# Reading the interface of a minibinder for molybdenum cofactor biosynthesis protein B

Our target is molybdenum cofactor biosynthesis protein B. The site is mostly helical, with a hydrophobic patch among charged side chains.

Target sequence: MTQHFPSSTTESPSEQHREESPDSVPVAVLTLSDTRGPDDDRSGAMIREFLTWRGHSVVAYEILPDDPDTMRDLLTRWIANPAISAIITNGGTGISSRDSTHDVVAGLLDKTLDGFGELFRMISWQEIGAAAMLSRAIAGSVGATAIFALPGSSNAVRLAMEKLIGPELSHVVYELKKHRSYTHTD

Starting binder sequence: GLSQDEFWRETVNLFYKYSTFPDALDDEGKRNHAEMLALMPEAHNNPTPESLQAIRDFVERVSQ

Predicted complex (target, then binder):
Amino acid sequence: MTQHFPSSTTESPSEQHREESPDSVPVAVLTLSDTRGPDDDRSGAMIREFLTWRGHSVVAYEILPDDPDTMRDLLTRWIANPAISAIITNGGTGISSRDSTHDVVAGLLDKTLDGFGELFRMISWQEIGAAAMLSRAIAGSVGATAIFALPGSSNAVRLAMEKLIGPELSHVVYELKKHRSYTHTD
Amino acid sequence: GLSQDEFWRETVNLFYKYSTFPDALDDEGKRNHAEMLALMPEAHNNPTPESLQAIRDFVERVSQ
Repeated sequence: MTQHFPSSTTESPSEQHREESPDSVPVAVLTLSDTRGPDDDRSGAMIREFLTWRGHSVVAYEILPDDPDTMRDLLTRWIANPAISAIITNGGTGISSRDSTHDVVAGLLDKTLDGFGELFRMISWQEIGAAAMLSRAIAGSVGATAIFALPGSSNAVRLAMEKLIGPELSHVVYELKKHRSYTHTD
Repeated sequence: GLSQDEFWRETVNLFYKYSTFPDALDDEGKRNHAEMLALMPEAHNNPTPESLQAIRDFVERVSQ
């Protein structure tokens, strides 16, 4: 658990809209790596720092090996925890497993934000060109919990947080909680 | 038209607008969502200036 007060930042992707978003979103962050610990998890640190800078709370942070069963167990516990409104994972596409994170998350989701992976790759293409075709991302929800699974590279994480997740996280969580209260009434 | 930054911002905005609760969209929203999803696999599988232009044309049309 880290509390951080960054100095004045010049990043302003929609700071004029902060007052209209829901308050702090409590987020759990998971890094999947066979080799990294807290001191060298650059991608996990980048996610946590970005969330804190935006006024969100990082209420859980774990590093797990790239193992589907261990990952599924933790994600299932976090999904069941009402104190966690969003989960962001990174990694699991590294040396040890071709795609275990994507498959585990896809199997857990009630609803998939169809097209998230394609959108991520299209945006990534501008930064890394054809290598973007090797990047996989998936997003969706289980009940009122949003889940975003990202590749492990710090550049992929920065891009996803800046362009896809950061600007919309509060709104997505708000809509999931609001819709959960209304069944199918219009 | 839209600058590059505006294009990506509008694309992301439309994506979330349509994807978070697709069953709640009106008929126009459902058609736009379906069109957007149909364009994305082409851009994913073949990210050329032409396939990205199809997404840009869609975003500009729907946002105007």

The binder has three helices and 64 residues, so every residue numbered above 100 belongs to the target. All structures and binding changes here are computed rather than measured. Each variant is made from, and compared with, the best design so far, called the reference.

## S19->V

S19, in helix 1, only grazes L113 and D114. Does valine strengthen or weaken the complex?

Prediction: It weakens it greatly.

The variant cannot be placed reliably, so contacts offer no explanation. Perhaps a β-branched side chain suits this helical position poorly.

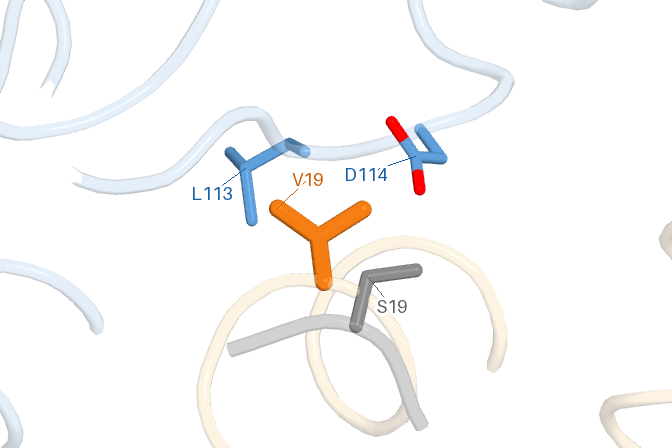
S19->V overlaid on the reference pose near L113 and D114, with the old side chain gray, the new one orange and target residues blue. Dashes in these pictures mark polar contacts in a single prediction; the discussion ignores those that don't recur across predictions.

## F21->Q

The loop residue F21 rests against E175, L176 and H179. Compared with the reference, does the glutamine variant bind better?

Prediction: No, binding declines.

No dependable pose emerges. The ring may help secure this edge of the interface in the starting design.

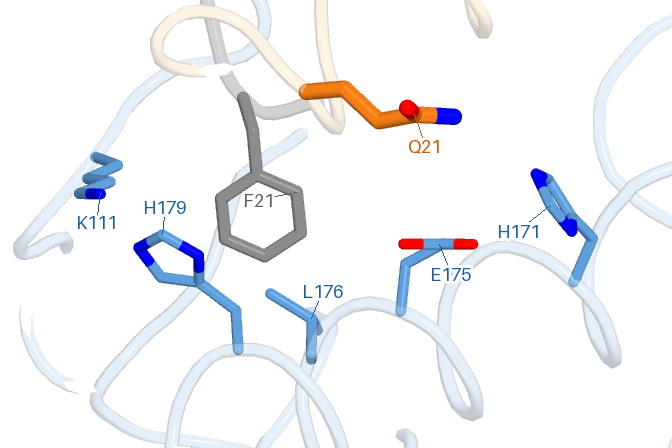
F21->Q overlaid on the reference pose near E175, L176 and H179.

## H44->A

H44, in helix 2, lies against R121 and hydrogen-bonds to it. How would you characterise binding with alanine here?

Prediction: Greatly improved. This variant becomes the reference.

A44 touches E118, and the binder's N45 takes over hydrogen bonding to R121, while W8 loses its hydrogen bond to Q126. A smaller side chain probably lets helix 2 settle more comfortably.

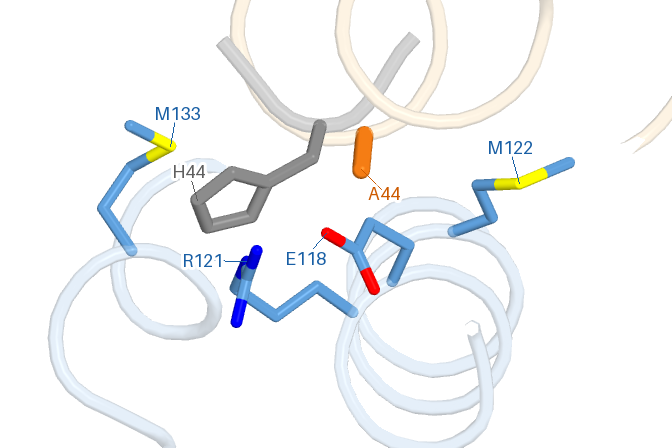
H44->A with E118, R121 and M122.

## M40->Q

M40, in helix 2, contacts G115, E118, L119 and M122. Does glutamine make the complex stronger or weaker?

Prediction: Much weaker.

Q40 hydrogen-bonds to the G115 backbone and still touches M122, but loses E118 and L119. One hydrogen bond apparently cannot repay the cost of putting a polar amide in largely hydrophobic surroundings.

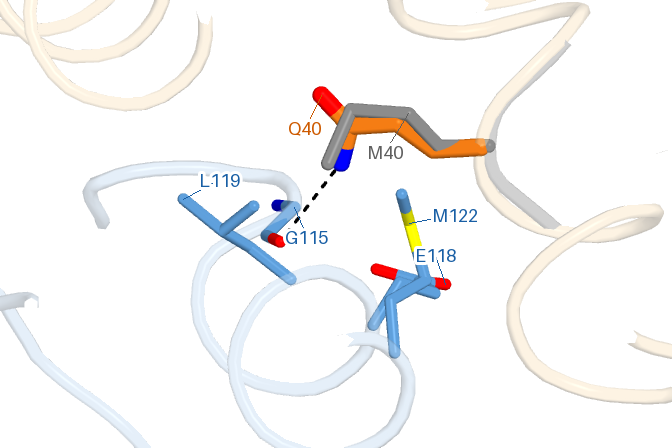
M40->Q with G115, E118, L119 and M122.

## W8->E and T20->L

In helix 1, W8 touches M122, I123 and Q126, while T20 touches E175. Does replacing both improve on the reference?

Prediction: Yes, binding improves, and both replacements carry forward.

E8 keeps I123 and forms a salt bridge with K163. L20 reaches L113 and V172 as well as E175, while M40 loses E118 and M122. The charge pair, the added hydrophobic contact or both may be responsible, since neither replacement is tested alone.

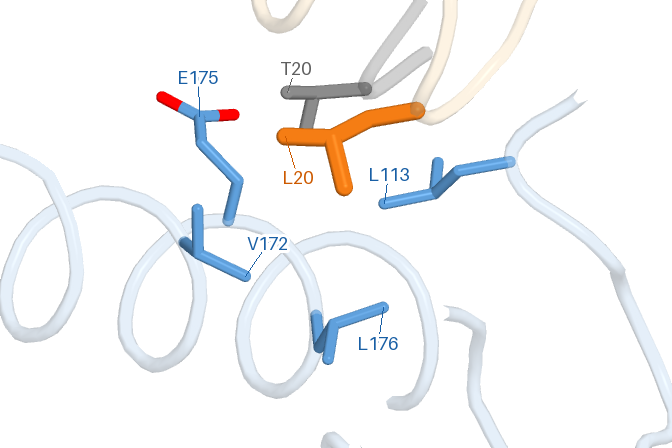
T20->L with L113, V172 and E175.

## F21->A

F21 still lies against E175, L176 and H179. What is the binding outcome with alanine?

Prediction: Essentially unchanged, so F21 stays.

A21 makes no lasting target contact, and M40 regains E118. Why is alanine tolerated when glutamine is not? The reference differs now, and neighbouring L20 may make the ring dispensable.

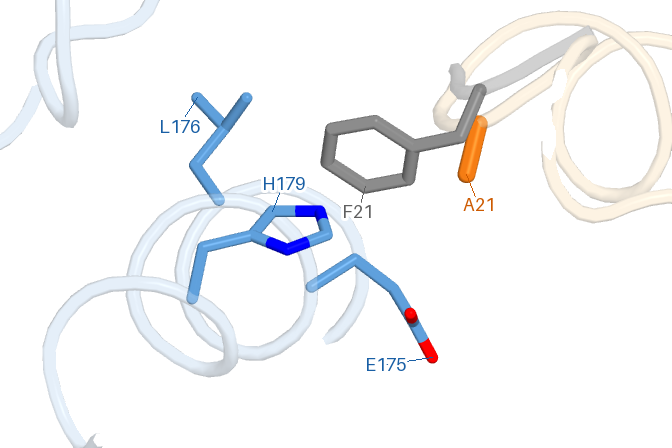
F21->A with E175, L176 and H179.

## Y16->L

Y16, in helix 1, nestles among L113, F148, L164, E168 and V172, hydrogen-bonding to the L164 backbone. Does leucine strengthen or weaken the complex?

Prediction: It weakens it.

L16 retains only E168 and V172. Although hydrophobic, leucine is shorter and has no hydroxyl, so the lost reach and hydrogen bond probably explain the decline.

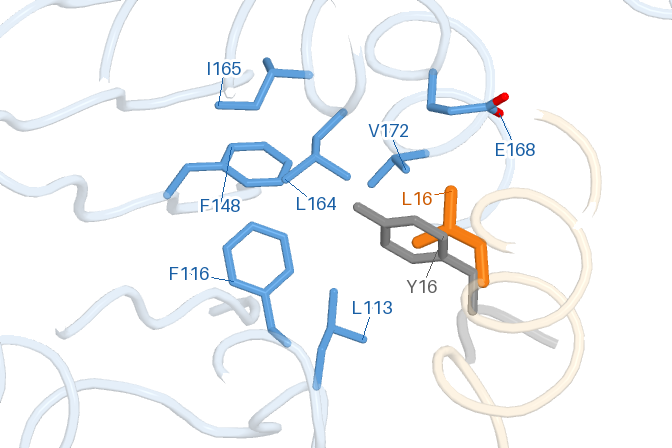
Y16->L with L113, F148, L164, E168 and V172.

## L37->K

L37, in helix 2, just brushes D114. Does the lysine variant bind better than the reference?

Prediction: No, binding is on a par, and L37 remains.

K37 forms a salt bridge with D114. The binder's F7 and M40 gain contact with M122, while M40 loses G115. An exposed charge pair may barely repay the cost of displacing water.

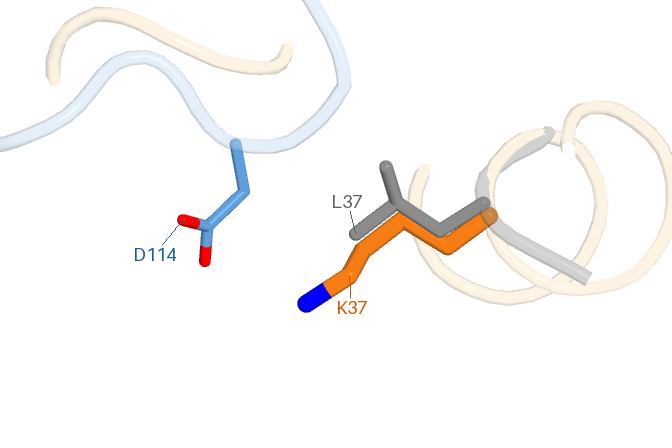
L37->K near D114, with the old binder overlaid on the new pose.

## V12->I

V12, in helix 1, sits against L119 and L164. How would you describe binding with isoleucine?

Prediction: About the same, so V12 is kept.

I12 holds both leucines and adds K163. There seems to be room for another carbon, but little reward for it.

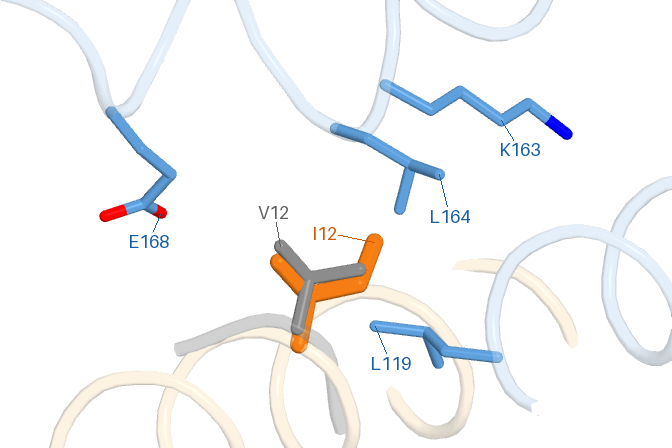
V12->I with L119, K163 and L164.

## P41->R

P41, in helix 2, touches E118. Does arginine tighten or loosen the complex?

Prediction: It tightens it, giving a new reference.

R41 keeps that contact and forms salt bridges with both D114 and E118, while E8 settles against K163. Arginine plausibly suits this pair of acids, and removing proline may also steady the helix.

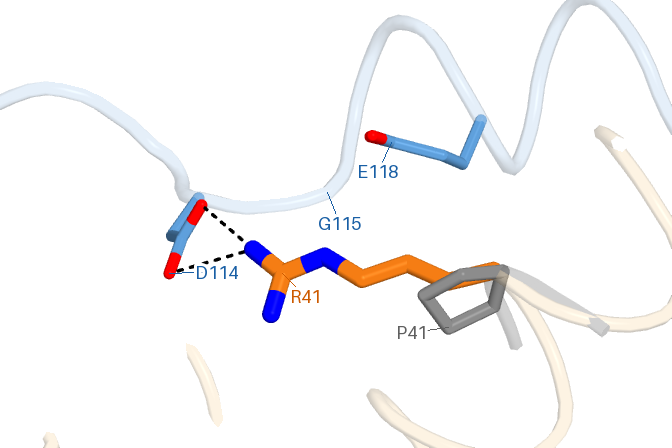
P41->R with D114, G115 and E118.

## F21->N

In this reference too, F21 meets E175, L176 and H179. Does asparagine improve binding?

Prediction: No, binding is comparable, and F21 stays.

N21 trades the ring's contacts for a hydrogen bond to H179, with a few contacts shifting elsewhere. As with alanine, the ring appears optional in a design that already carries E8, L20 and A44.

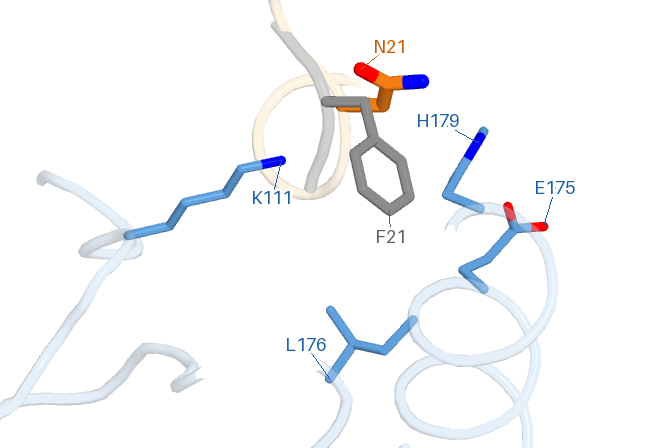
F21->N with E175, L176 and H179.

## N32->H

N32, in helix 2, has no persistent contact with the target. How would you characterise binding with histidine?

Prediction: Effectively unchanged, so the reference stands.

H32 finds no steady partner either, which probably explains the indifference.

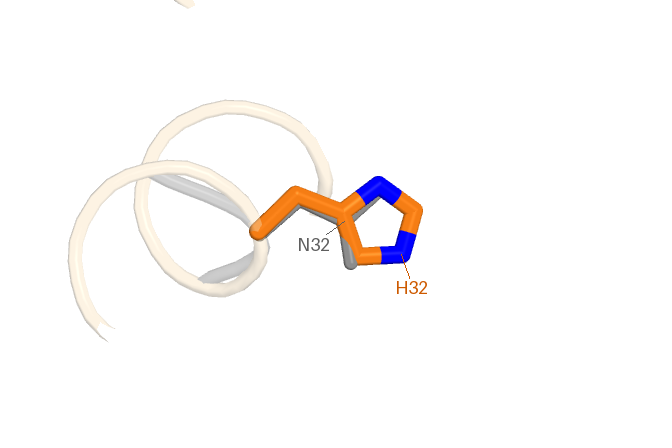
N32->H, with no target residue near enough to draw.

## F15->I

F15, in helix 1, spreads across L113, D114, G115, F116 and L119. Does isoleucine strengthen or weaken the complex?

Prediction: It weakens it severely.

I15 loses D114 and F116. Contacts also shift along the helix: some appear, including a salt bridge from D5 to K163, but Y16 loses its packing against L164 and L20 loses V172. The broad, flat ring may seat the whole helix.

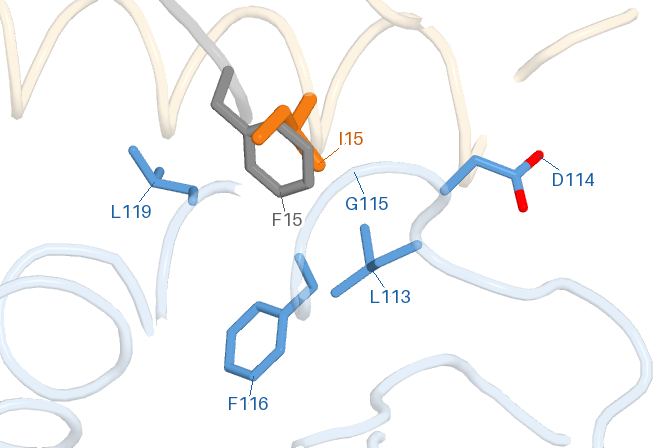
F15->I with L113, D114, G115, F116 and L119.

## Y16->K

Y16 now contacts L113, L164, E168 and V172, and retains its hydrogen bond to the L164 backbone. Does the lysine variant outdo the reference?

Prediction: No, binding declines sharply.

K16 forms a salt bridge with E168 and a hydrogen bond to H171, but leaves the hydrophobic residues behind. R41 also loses its bridge to D114. New polar links apparently cannot substitute for tyrosine's fit.

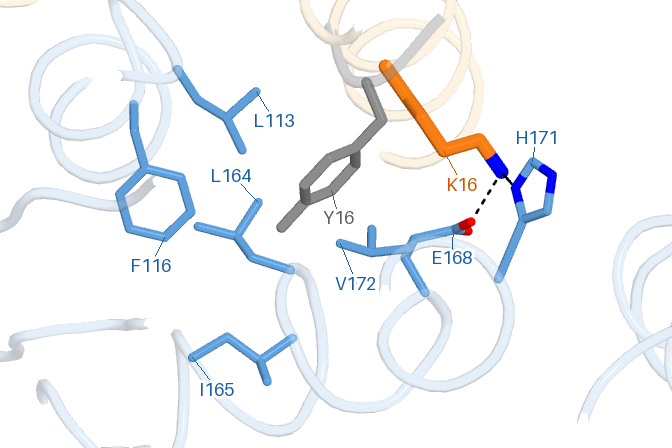
Y16->K with L113, L164, E168, H171 and V172.

## F7->E

F7, in helix 1, makes only glancing contact with M122. What is the binding outcome with glutamate?

Prediction: Impaired.

E7 has no stable target partner, and V12 loses L119. So faint an original contact hardly explains the result; phenylalanine may instead support the binder's own fold.

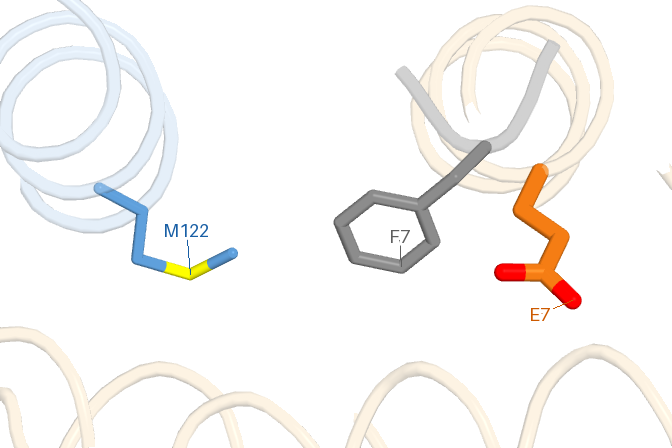
F7->E near M122.

## N13->E

N13, in helix 1, lightly touches E168. Does glutamate strengthen or weaken the complex?

Prediction: It does neither, and N13 is retained.

E13 puts a negative charge near the acidic E168. Water may screen the repulsion at this margin of the interface.

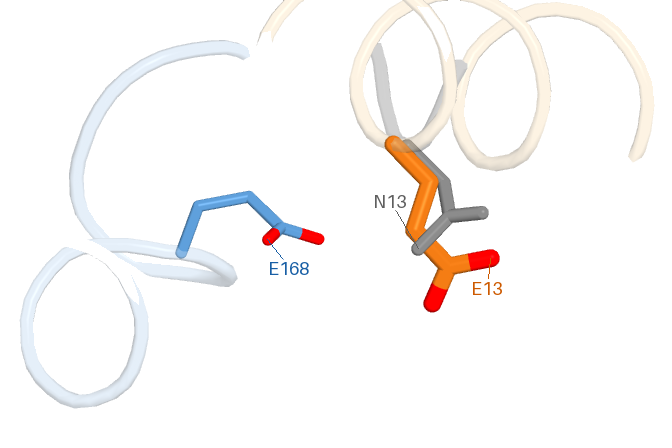
N13->E near E168.

## What this target wants from a binder

The best design overall carries W8->E, T20->L, P41->R and H44->A. It is predicted to bind far better than the start, with a confidently modelled interface.

Final binder sequence: GLSQDEFERETVNLFYKYSLFPDALDDEGKRNHAEMLALMREAANNPTPESLQAIRDFVERVSQ

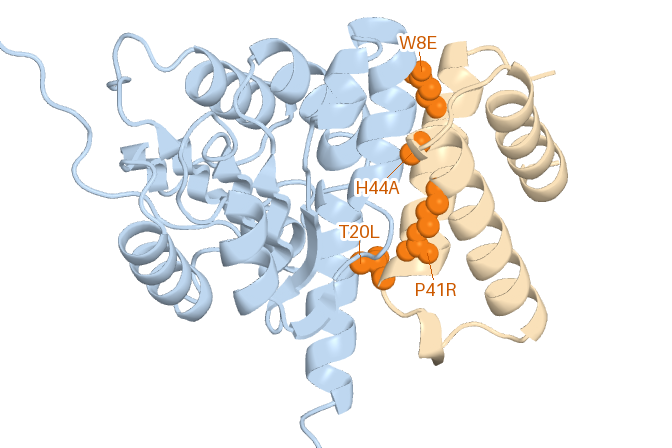
The whole final complex, with the target pale blue, the binder pale orange and side chains that differ from the start as orange spheres.

The predictions favor a hydrophobic centre built on three binder positions: phenylalanine at 15 across the target's L113 to F116 stretch, tyrosine at 16 reaching the L164 backbone, and methionine at 40 against G115 and L119.

Around that centre, they favor a small residue at 44 and arginine at 41, facing D114 and E118. Glutamate at 8, near K163, and leucine at 20, near L113 and V172, are supported as a pair. Positions 12, 13, 32 and 37 tolerate the replacements tried, as does 21 in the later references.

They argue against giving up the rings at 15 and 16, and against glutamine at 40, valine at 19 or glutamate at 7. On this target, a new hydrogen bond or salt bridge is not expected to make up for lost packing at the centre.